# A minibinder interface on the copper chaperone PCu(A)C

The target was the bacterial copper chaperone PCu(A)C.

Target sequence: MKTSVVLLFTILLFSGCGDEPKKNPPQKSESDKIKNWARPGVQGQMSGAYFVYKNPLSSADTLISVYSPQAMMTQIHESYTTEDGLAGMREKKEIVVHSDETLVLKQGGLHVMLMNLKKDLSENDSVEVALEFTKAGTVKLKLPVKNNK

Starting binder sequence: DKNKEKGAEIIAKFLEKLKELDVEEVNKAIAEFEKELGEPLPLDFQEIFMSVTENPEYTGKQLKDNAKFIVSKESSEKVEKYKEILKEILKELQ

The predicted pose of the binder on its target:
């Protein structure tokens, strides 16, 4: 009636080195930078979210709205500079993405504007973004919050 | 007039400082500004702050021009509040 439990002690490991990755994501070069992410933000303020999306269709598609449960309102904005050097942002109500084209949202360009955040967003949080396309329908992304510069 | 010129100078210094900070530090500085002001900043000012910090192409002249734009939209009383608040915030960000 005695059950011998054989313990597995083989796990040593291997870990070798431990060399960790002390690689901070923020130290990546421009070409290695994480492209799908959201800015940290404070409740009641605005923040931004960024991503890349390749149109998988053999025809053009159109992004017509965006939603995030982390904000009271969401819009797609484009950053611009006036001829007089003033900074601005404007809403883009639609974005056409041609066949095989990649839609790029990045700092200084197109981005998701998260307006009136329902709660603070800090590193280790995630932002959910639902993209509505006229042909592909709803595409959902889960974006890590990163304290980039 | 002189108040607005000095207001623009200190706002331009604030914009320069924000470009040195990471996003969480920027958010904290703006939150402190709103807390001391007792009201949220206008949306277009928040957009200017975000655009300036995200775009390395904004140089000292663009920062000064955006600061002048900000003060041009405000009363002299509000510009005085901005000056007093931002003097203290800039000291803390040293």
């Amino acid at each position: 009636m005695k059950t011998s439990v054989v313990l597995l002690f083989t796990i040593l490991l291997f870990s070798g080195c431990g060399d960790e990755p002390k690689k901070n994501p923020p130290q990546k070069s421009e070409s290695d930078k994480i492209k799908n992410w959201a800015r940290p933000g404070v409740q009641g303020q605005m923040s931004g979210a960024y991503f890349v999306y390749k149109n998988p269709l053999s025809s053009a598609d159109t992004l017509i709205s965006v939603y995030s449960p982390q904000a009271m309102m969401t819009q797609i904005h484009e950053s611009y500079t006036t001829e007089d050097g003033l900074a601005g942002m404007r809403e883009k109500k639609e974005i056409v993405v041609h066949s095989d084209e990649t839609l790029v949202l990045k700092q200084g360009g197109l981005h998701v504007m998260l307006m009136n955040l329902k709660k603070d967003l800090s590193e280790n949080d995630s932002v959910e973004v639902a993209l509505e396309f006229t042909k592909a329908g709803t595409v959902k992304l889960k974006l890590p919050v990163k304290n980039n510069k | 007039d002189k108040n607005k010129e000095k207001g623009a100078e200190i706002i331009a210094k604030f914009l320069e400082k924000l470009k040195e900070l990471d996003v969480e530090e920027v958010n904290k500085a703006i939150a402190e500004f709103e807390k001391e002001l007792g009201e949220p900043l206008p949306l277009d000012f928040q957009e200017i702050f975000m655009s300036v910090t995200e775009n390395p192409e904004y140089t000292g002249k663009q920062l000064k021009d955006n600061a002048k734009f900000i003060v041009s939209k405000e009363s002299s009383e509000k510009v005085e509040k901005y000056k007093e608040i931002l003097k203290e915030i800039l000291k803390e960000l040293q």

Structures and effects alike were computed rather than measured, with each effect drawn from a comparison of predicted interfaces.

## Binder helix 2 and the stretch before it

The first step changed alanine 31 to tyrosine on helix 2, where the alanine had only grazed the target's Gln45. Computed binding went down, and the starting design remained the running best. The variant could not be placed reliably on the target. A large ring may have been hard to fit here, but there were no dependable contacts to confirm that.

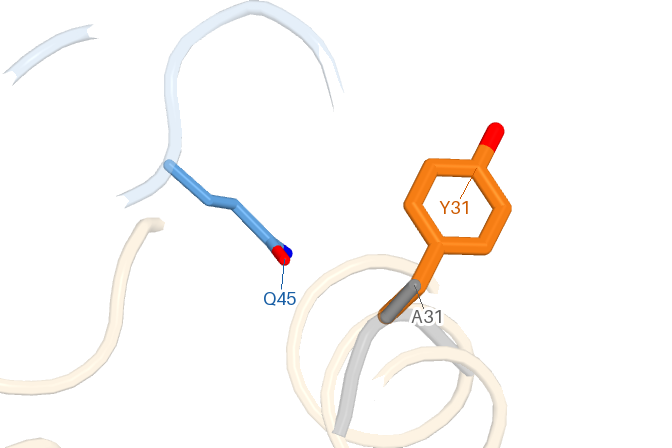
Alanine 31 to tyrosine beside target Gln45, with the old side chain in gray, the new one in orange and the target in blue. Dashes in these pictures mark polar contacts in a single prediction; the text goes by what most predictions agree on, which may be fewer bonds.

The second step paired leucine 21 to aspartate, in the loop before helix 2, with alanine 31 to asparagine. The old residues had lightly touched target Lys149 and Gln45, respectively. The pair was strongly disfavored by the calculation and was dropped. No trustworthy arrangement emerged, and although both replacements tried at position 31 were larger than alanine, this loss could have come from either edit.

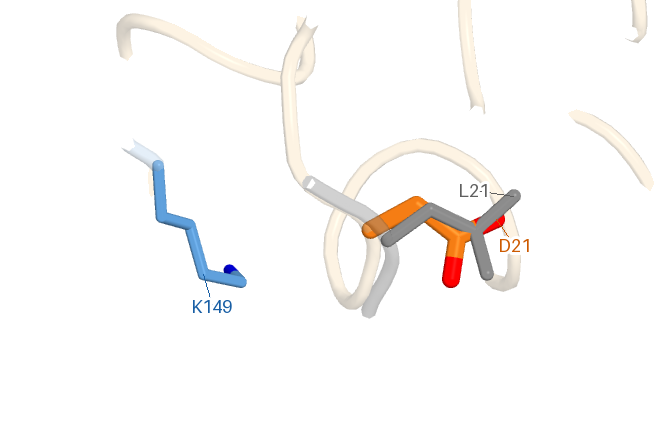
Leucine 21 to aspartate near target Lys149, with the variant laid onto the earlier design's pose.

Next came lysine 19 to glutamate on helix 1 and asparagine 27 to aspartate on helix 2. The lysine had brushed target Lys149, while the asparagine had hydrogen-bonded to the backbone of target Pro40. The result was a large predicted loss, and neither edit was kept. The binder's placement became uncertain. Aspartate normally cannot donate a hydrogen bond to a backbone carbonyl as asparagine can, which offered one explanation, though the edits were not separated.

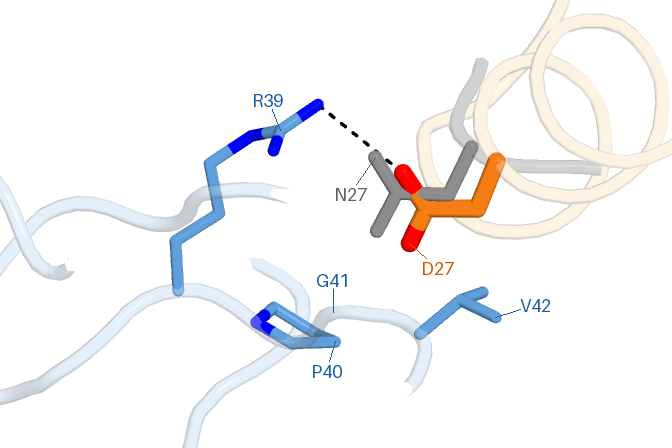
Asparagine 27 to aspartate beside target Arg39, Pro40, Gly41 and Val42.

## Binder helices 3 and 4 and their connecting loop

The fourth step combined leucine 43 to tyrosine on helix 3 with glutamate 54 to tyrosine in the following loop. The leucine had rested against target Met46 and Met115. The glutamate had formed a salt bridge with the target's Arg39, hydrogen-bonded to its Tyr50 and lain against its Gln107. Computed binding fell sharply, leaving the running best unchanged. With no reliable complex to inspect, a lost charge pair and crowding at the methionines were both plausible causes.

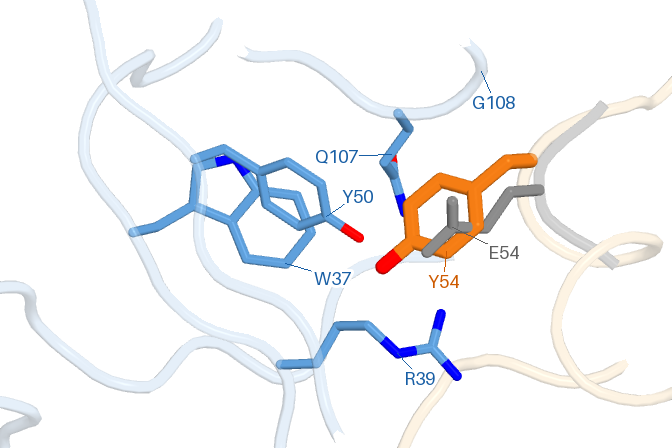
Glutamate 54 to tyrosine, overlaid on the earlier pose, among target Trp37, Arg39, Tyr50, Gln107 and Gly108.

On helix 4, the fifth step changed asparagine 66 to glutamine. The asparagine had hydrogen-bonded to the backbone of target Gly85 and Ala87 and leaned on Leu86 between them. The predicted effect was strongly negative, and the asparagine stayed. The variant found no convincing position on the target. Glutamine carries the same amide one carbon farther out, so reach was probably the issue: backbone partners have little freedom to adjust to a longer side chain.

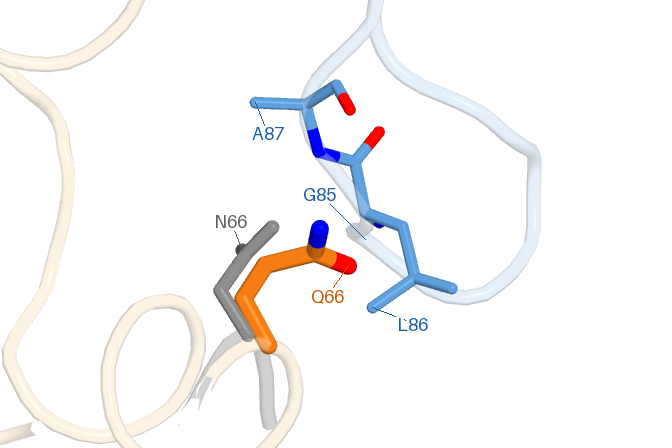
Asparagine 66 to glutamine, overlaid on the earlier pose, beside target Gly85, Leu86 and Ala87.

The sixth step joined leucine 21 to serine with glutamine 46 to arginine. The loop leucine had just reached target Lys149, and the glutamine, on helix 3, had sat against target Met46. The calculation heavily disfavored the pair, which was set aside. The binding arrangement was too uncertain for contacts to explain the loss or assign it to one edit.

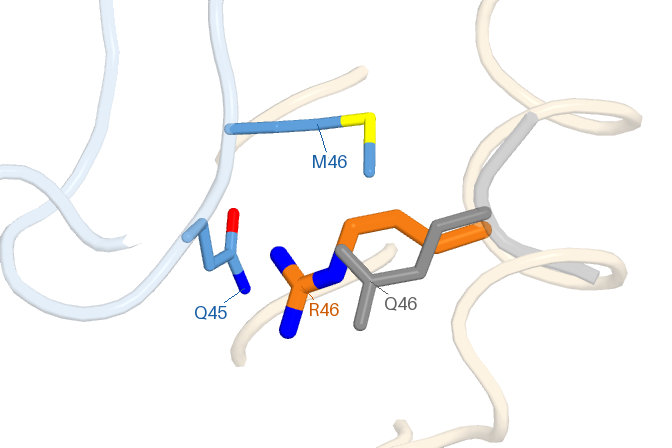
Glutamine 46 to arginine, overlaid on the earlier pose, near target Gln45 and Met46.

Farther along helix 3, the seventh step changed serine 51 to arginine. The serine had made only glancing contact with target Ser79, Ala87, Gly88 and Met89. Computed binding went up, and this variant became the running best. The arginine lay against target Ser79 and Ala87, hydrogen-bonding to that serine and to the backbone of target Tyr80 and Gly88. Its length and hydrogen-bond donors probably let it engage strands that serine could scarcely reach. Elsewhere, binder Leu18 and Leu21 gained backbone hydrogen bonds to target Lys149, while binder Met50 lost its packing against target Met89 and Met113.

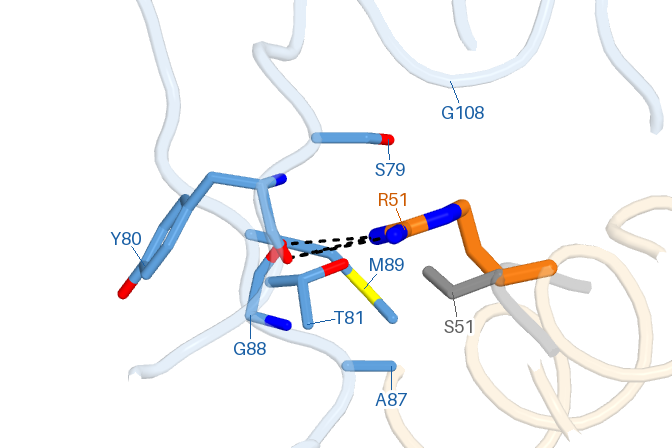
Serine 51 to arginine among target Ser79, Tyr80, Thr81, Ala87, Gly88 and Met89.

The eighth step changed glutamate 54 to glutamine. In the running best, this loop residue had packed and formed a salt bridge with target Arg39, and had hydrogen-bonded to target Gln107. A large predicted loss followed, so the glutamate was retained. The variant had no dependable placement. Because glutamine preserves the size but removes the charge, the result suggested that pairing with the target's arginine mattered.

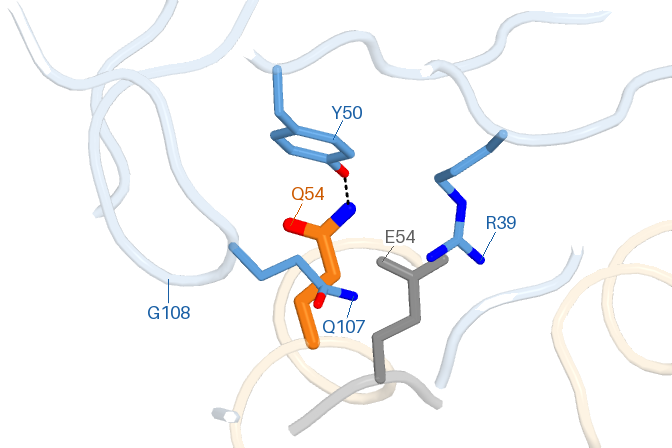
Glutamate 54 to glutamine near target Arg39, Tyr50, Gln107 and Gly108.

## Around target Pro40, Asn147 and Gly85

The ninth step changed glutamate 24 to asparagine on helix 2. The glutamate had rested on target Pro40 and Asn147, hydrogen-bonded to the backbone of target Glu123, and used its own backbone to bond to target Asn147. Computed binding was essentially unchanged, and the edit was not carried forward. The asparagine only skimmed target Pro40 and Asn147, while binder Val23 traded a backbone hydrogen bond to the latter for packing. The glutamate's contacts apparently contributed little, or were compensated.

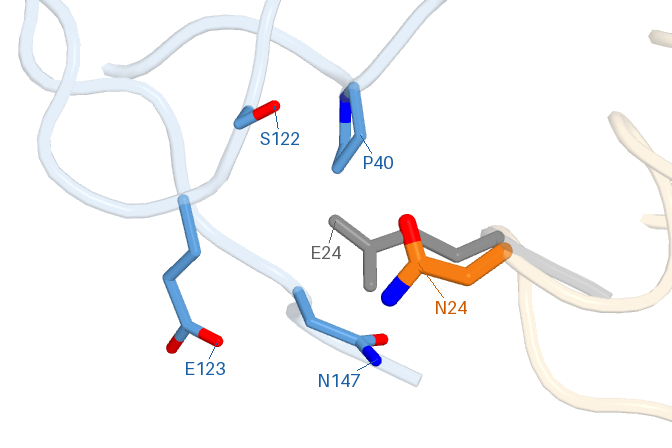
Glutamate 24 to asparagine beside target Pro40, Ser122, Glu123 and Asn147.

Aspartate 22 to leucine and glutamine 46 to leucine made up the tenth step. The loop aspartate had lain against target Asn147, and the glutamine had both touched target Met46 and hydrogen-bonded to its backbone. The predicted effect was negative and large, and both edits were discarded. Binder Leu22 made no lasting contact, while Leu46 kept the packing without the hydrogen bond. The binder's bonds from Leu18, Val23 and Asn27 to the target also disappeared. Losing polar groups may have loosened this side of the interface, but neither edit was tested alone.

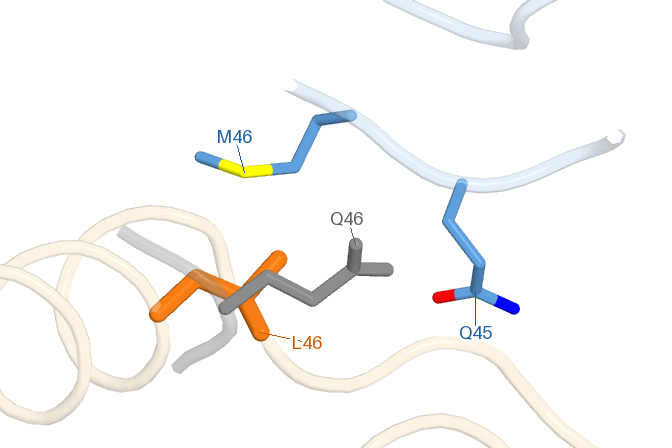
Glutamine 46 to leucine beside target Gln45 and Met46.

The eleventh step combined asparagine 27 to threonine with aspartate 65 to valine on helix 4. The asparagine had hydrogen-bonded to the target's Arg39 and Pro40 backbone and touched its Val42; the aspartate had grazed target Asp84 and Leu86. The calculation disfavored the pair, and the running best stood. The threonine packed against target Gly41 and Val42, and the valine against target Asp84 and Leu86, but position 27 lost its hydrogen bonds. The added packing may not have repaid that loss. This fit the earlier aspartate variant, though both results involved a second edit.

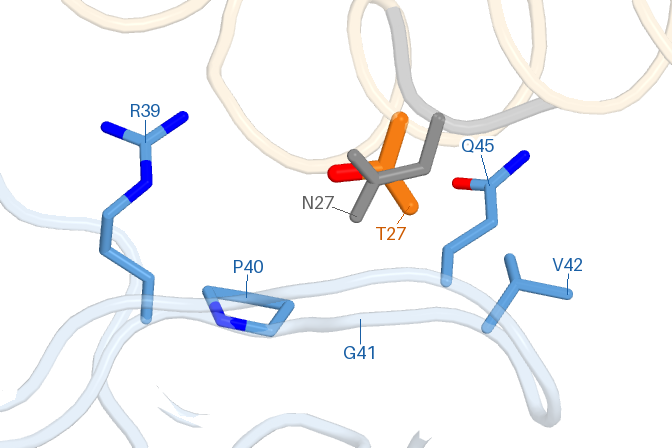
Asparagine 27 to threonine among target Arg39, Pro40, Gly41, Val42 and Gln45.

The twelfth step changed glutamine 62 to asparagine on helix 4, where the glutamine had made faint contact with target Gly85. Computed binding dropped, and the edit was left behind. The shorter residue held no steady contact, and the binder shifted, gaining contacts with target Met89 while losing backbone hydrogen bonds to target Lys149. So slight an original contact did not readily explain the change.

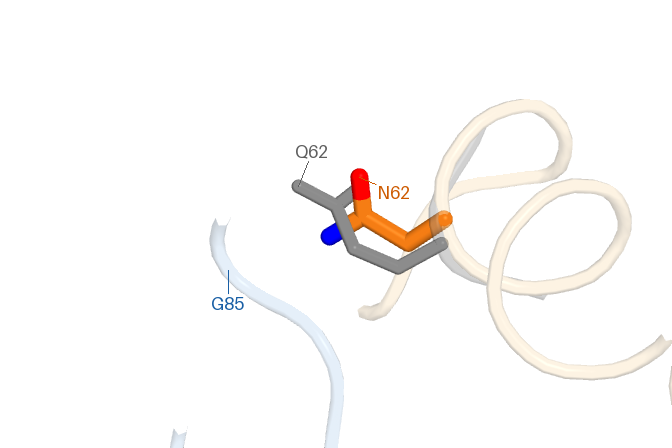
Glutamine 62 to asparagine near target Gly85.

## Around target Arg39, Gln107 and Met113

The thirteenth step changed glutamate 54 to glycine, at the loop position that had paired with target Arg39 and hydrogen-bonded to target Gln107. The predicted effect was negative, and the glutamate stayed. Glycine made no persistent contact, and the binder moved, with its Leu43 now against target Met89 and Arg90. Every replacement tried at position 54 removed the negative charge and came with a predicted loss, supporting a role for the salt bridge. Charge alone did not explain why glycine cost less than glutamine.

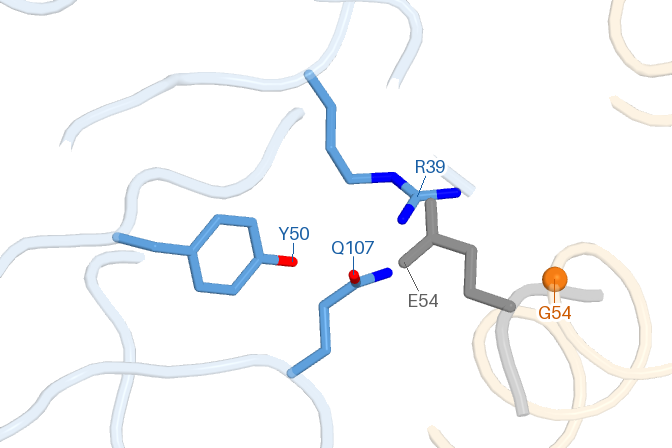
Glutamate 54 to glycine beside target Arg39, Tyr50 and Gln107.

In the same loop, the fourteenth step changed asparagine 55 to proline. The asparagine had made no consistent contact with the target. This brought a large predicted gain, and the proline joined Arg51 in the running best. It only brushed target Gln107 and Gly108, too little to account for the effect directly. However, binder Met50 regained target Met89 and Met113, and binder Ile48 met target Ala87, although some hydrogen bonds elsewhere were lost. Proline restricts the backbone and may have held the loop in a shape that seated helix 3 better.

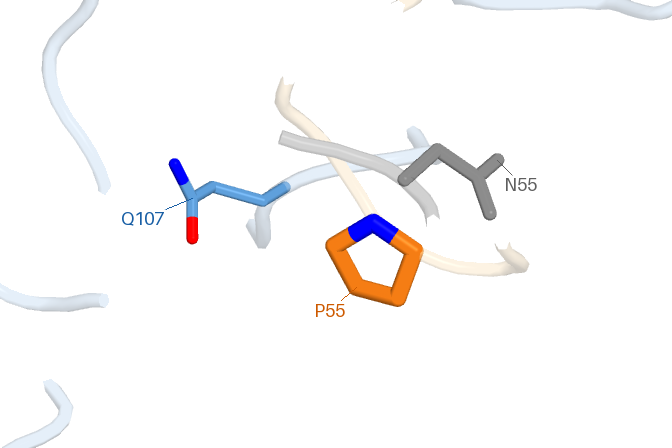
Asparagine 55 to proline near target Gln107.

The fifteenth step paired phenylalanine 49 to leucine with methionine 50 to phenylalanine on helix 3. The old phenylalanine had lacked a stable target contact, while the methionine had rested on target Arg39, Met89 and Met113. The pair was favored by the calculation and entered the running best. Binder Phe50 kept those partners, added target Ser47, Gly48 and His111, and hydrogen-bonded through its backbone to target Arg39, which binder Leu49 just touched. The broad ring probably covered this patch more fully than methionine, but its contribution was not isolated from that of the leucine.

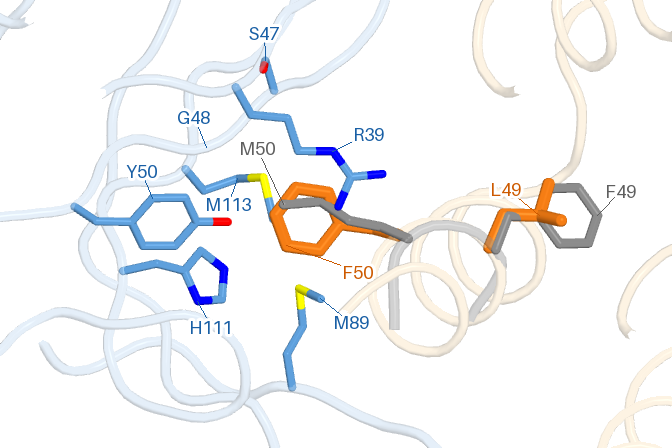
Methionine 50 to phenylalanine and phenylalanine 49 to leucine, with target Arg39, Ser47, Gly48, Met89, His111 and Met113.

## The whole interface

The best design overall carried phenylalanine 49 to leucine, methionine 50 to phenylalanine, serine 51 to arginine and asparagine 55 to proline. Its computed binding was far above that of the start, and its interface was predicted with confidence.

Best binder sequence: DKNKEKGAEIIAKFLEKLKELDVEEVNKAIAEFEKELGEPLPLDFQEILFRVTEPPEYTGKQLKDNAKFIVSKESSEKVEKYKEILKEILKELQ

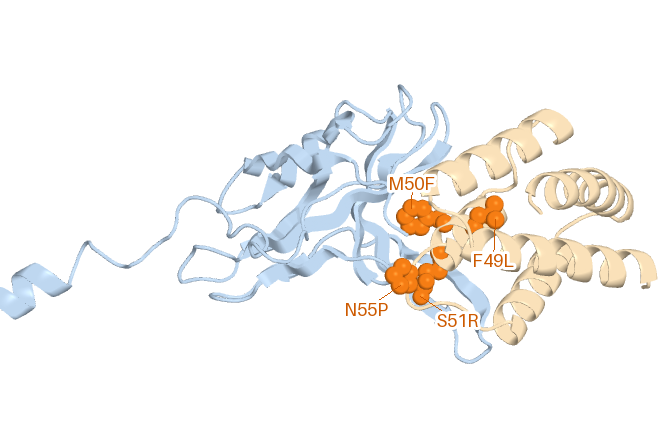
The whole complex, with the target in pale blue, the binder in pale orange and side chains that differ from the start as orange spheres.

The predictions favored a binder anchored by helix 3 and the loop after it. At position 50 they favored an aromatic ring over target Met89, His111 and Met113, tested only alongside leucine at 49. Position 51 suited a long arginine reaching toward target Ala87, although its initial hydrogen bonds did not persist in the best design. The loop did best with glutamate at 54 facing target Arg39 and proline at 55 beside target Gln107.

On either side, the predictions favored short amides that bonded to the target's backbone: binder Asn66 at target Gly85 and Ala87 and, less certainly, binder Asn27 at target Pro40. Binder position 24 tolerated asparagine. The single edits to avoid were removing the charge at 54, lengthening the amide at 66, shortening it at 62 and placing a bulky ring at 31. Polar replacements for binder Leu21, and replacements for its Lys19, Asp22, Leu43, Gln46 or Asp65, were disfavored only in pairs, so their individual predicted costs remained unresolved.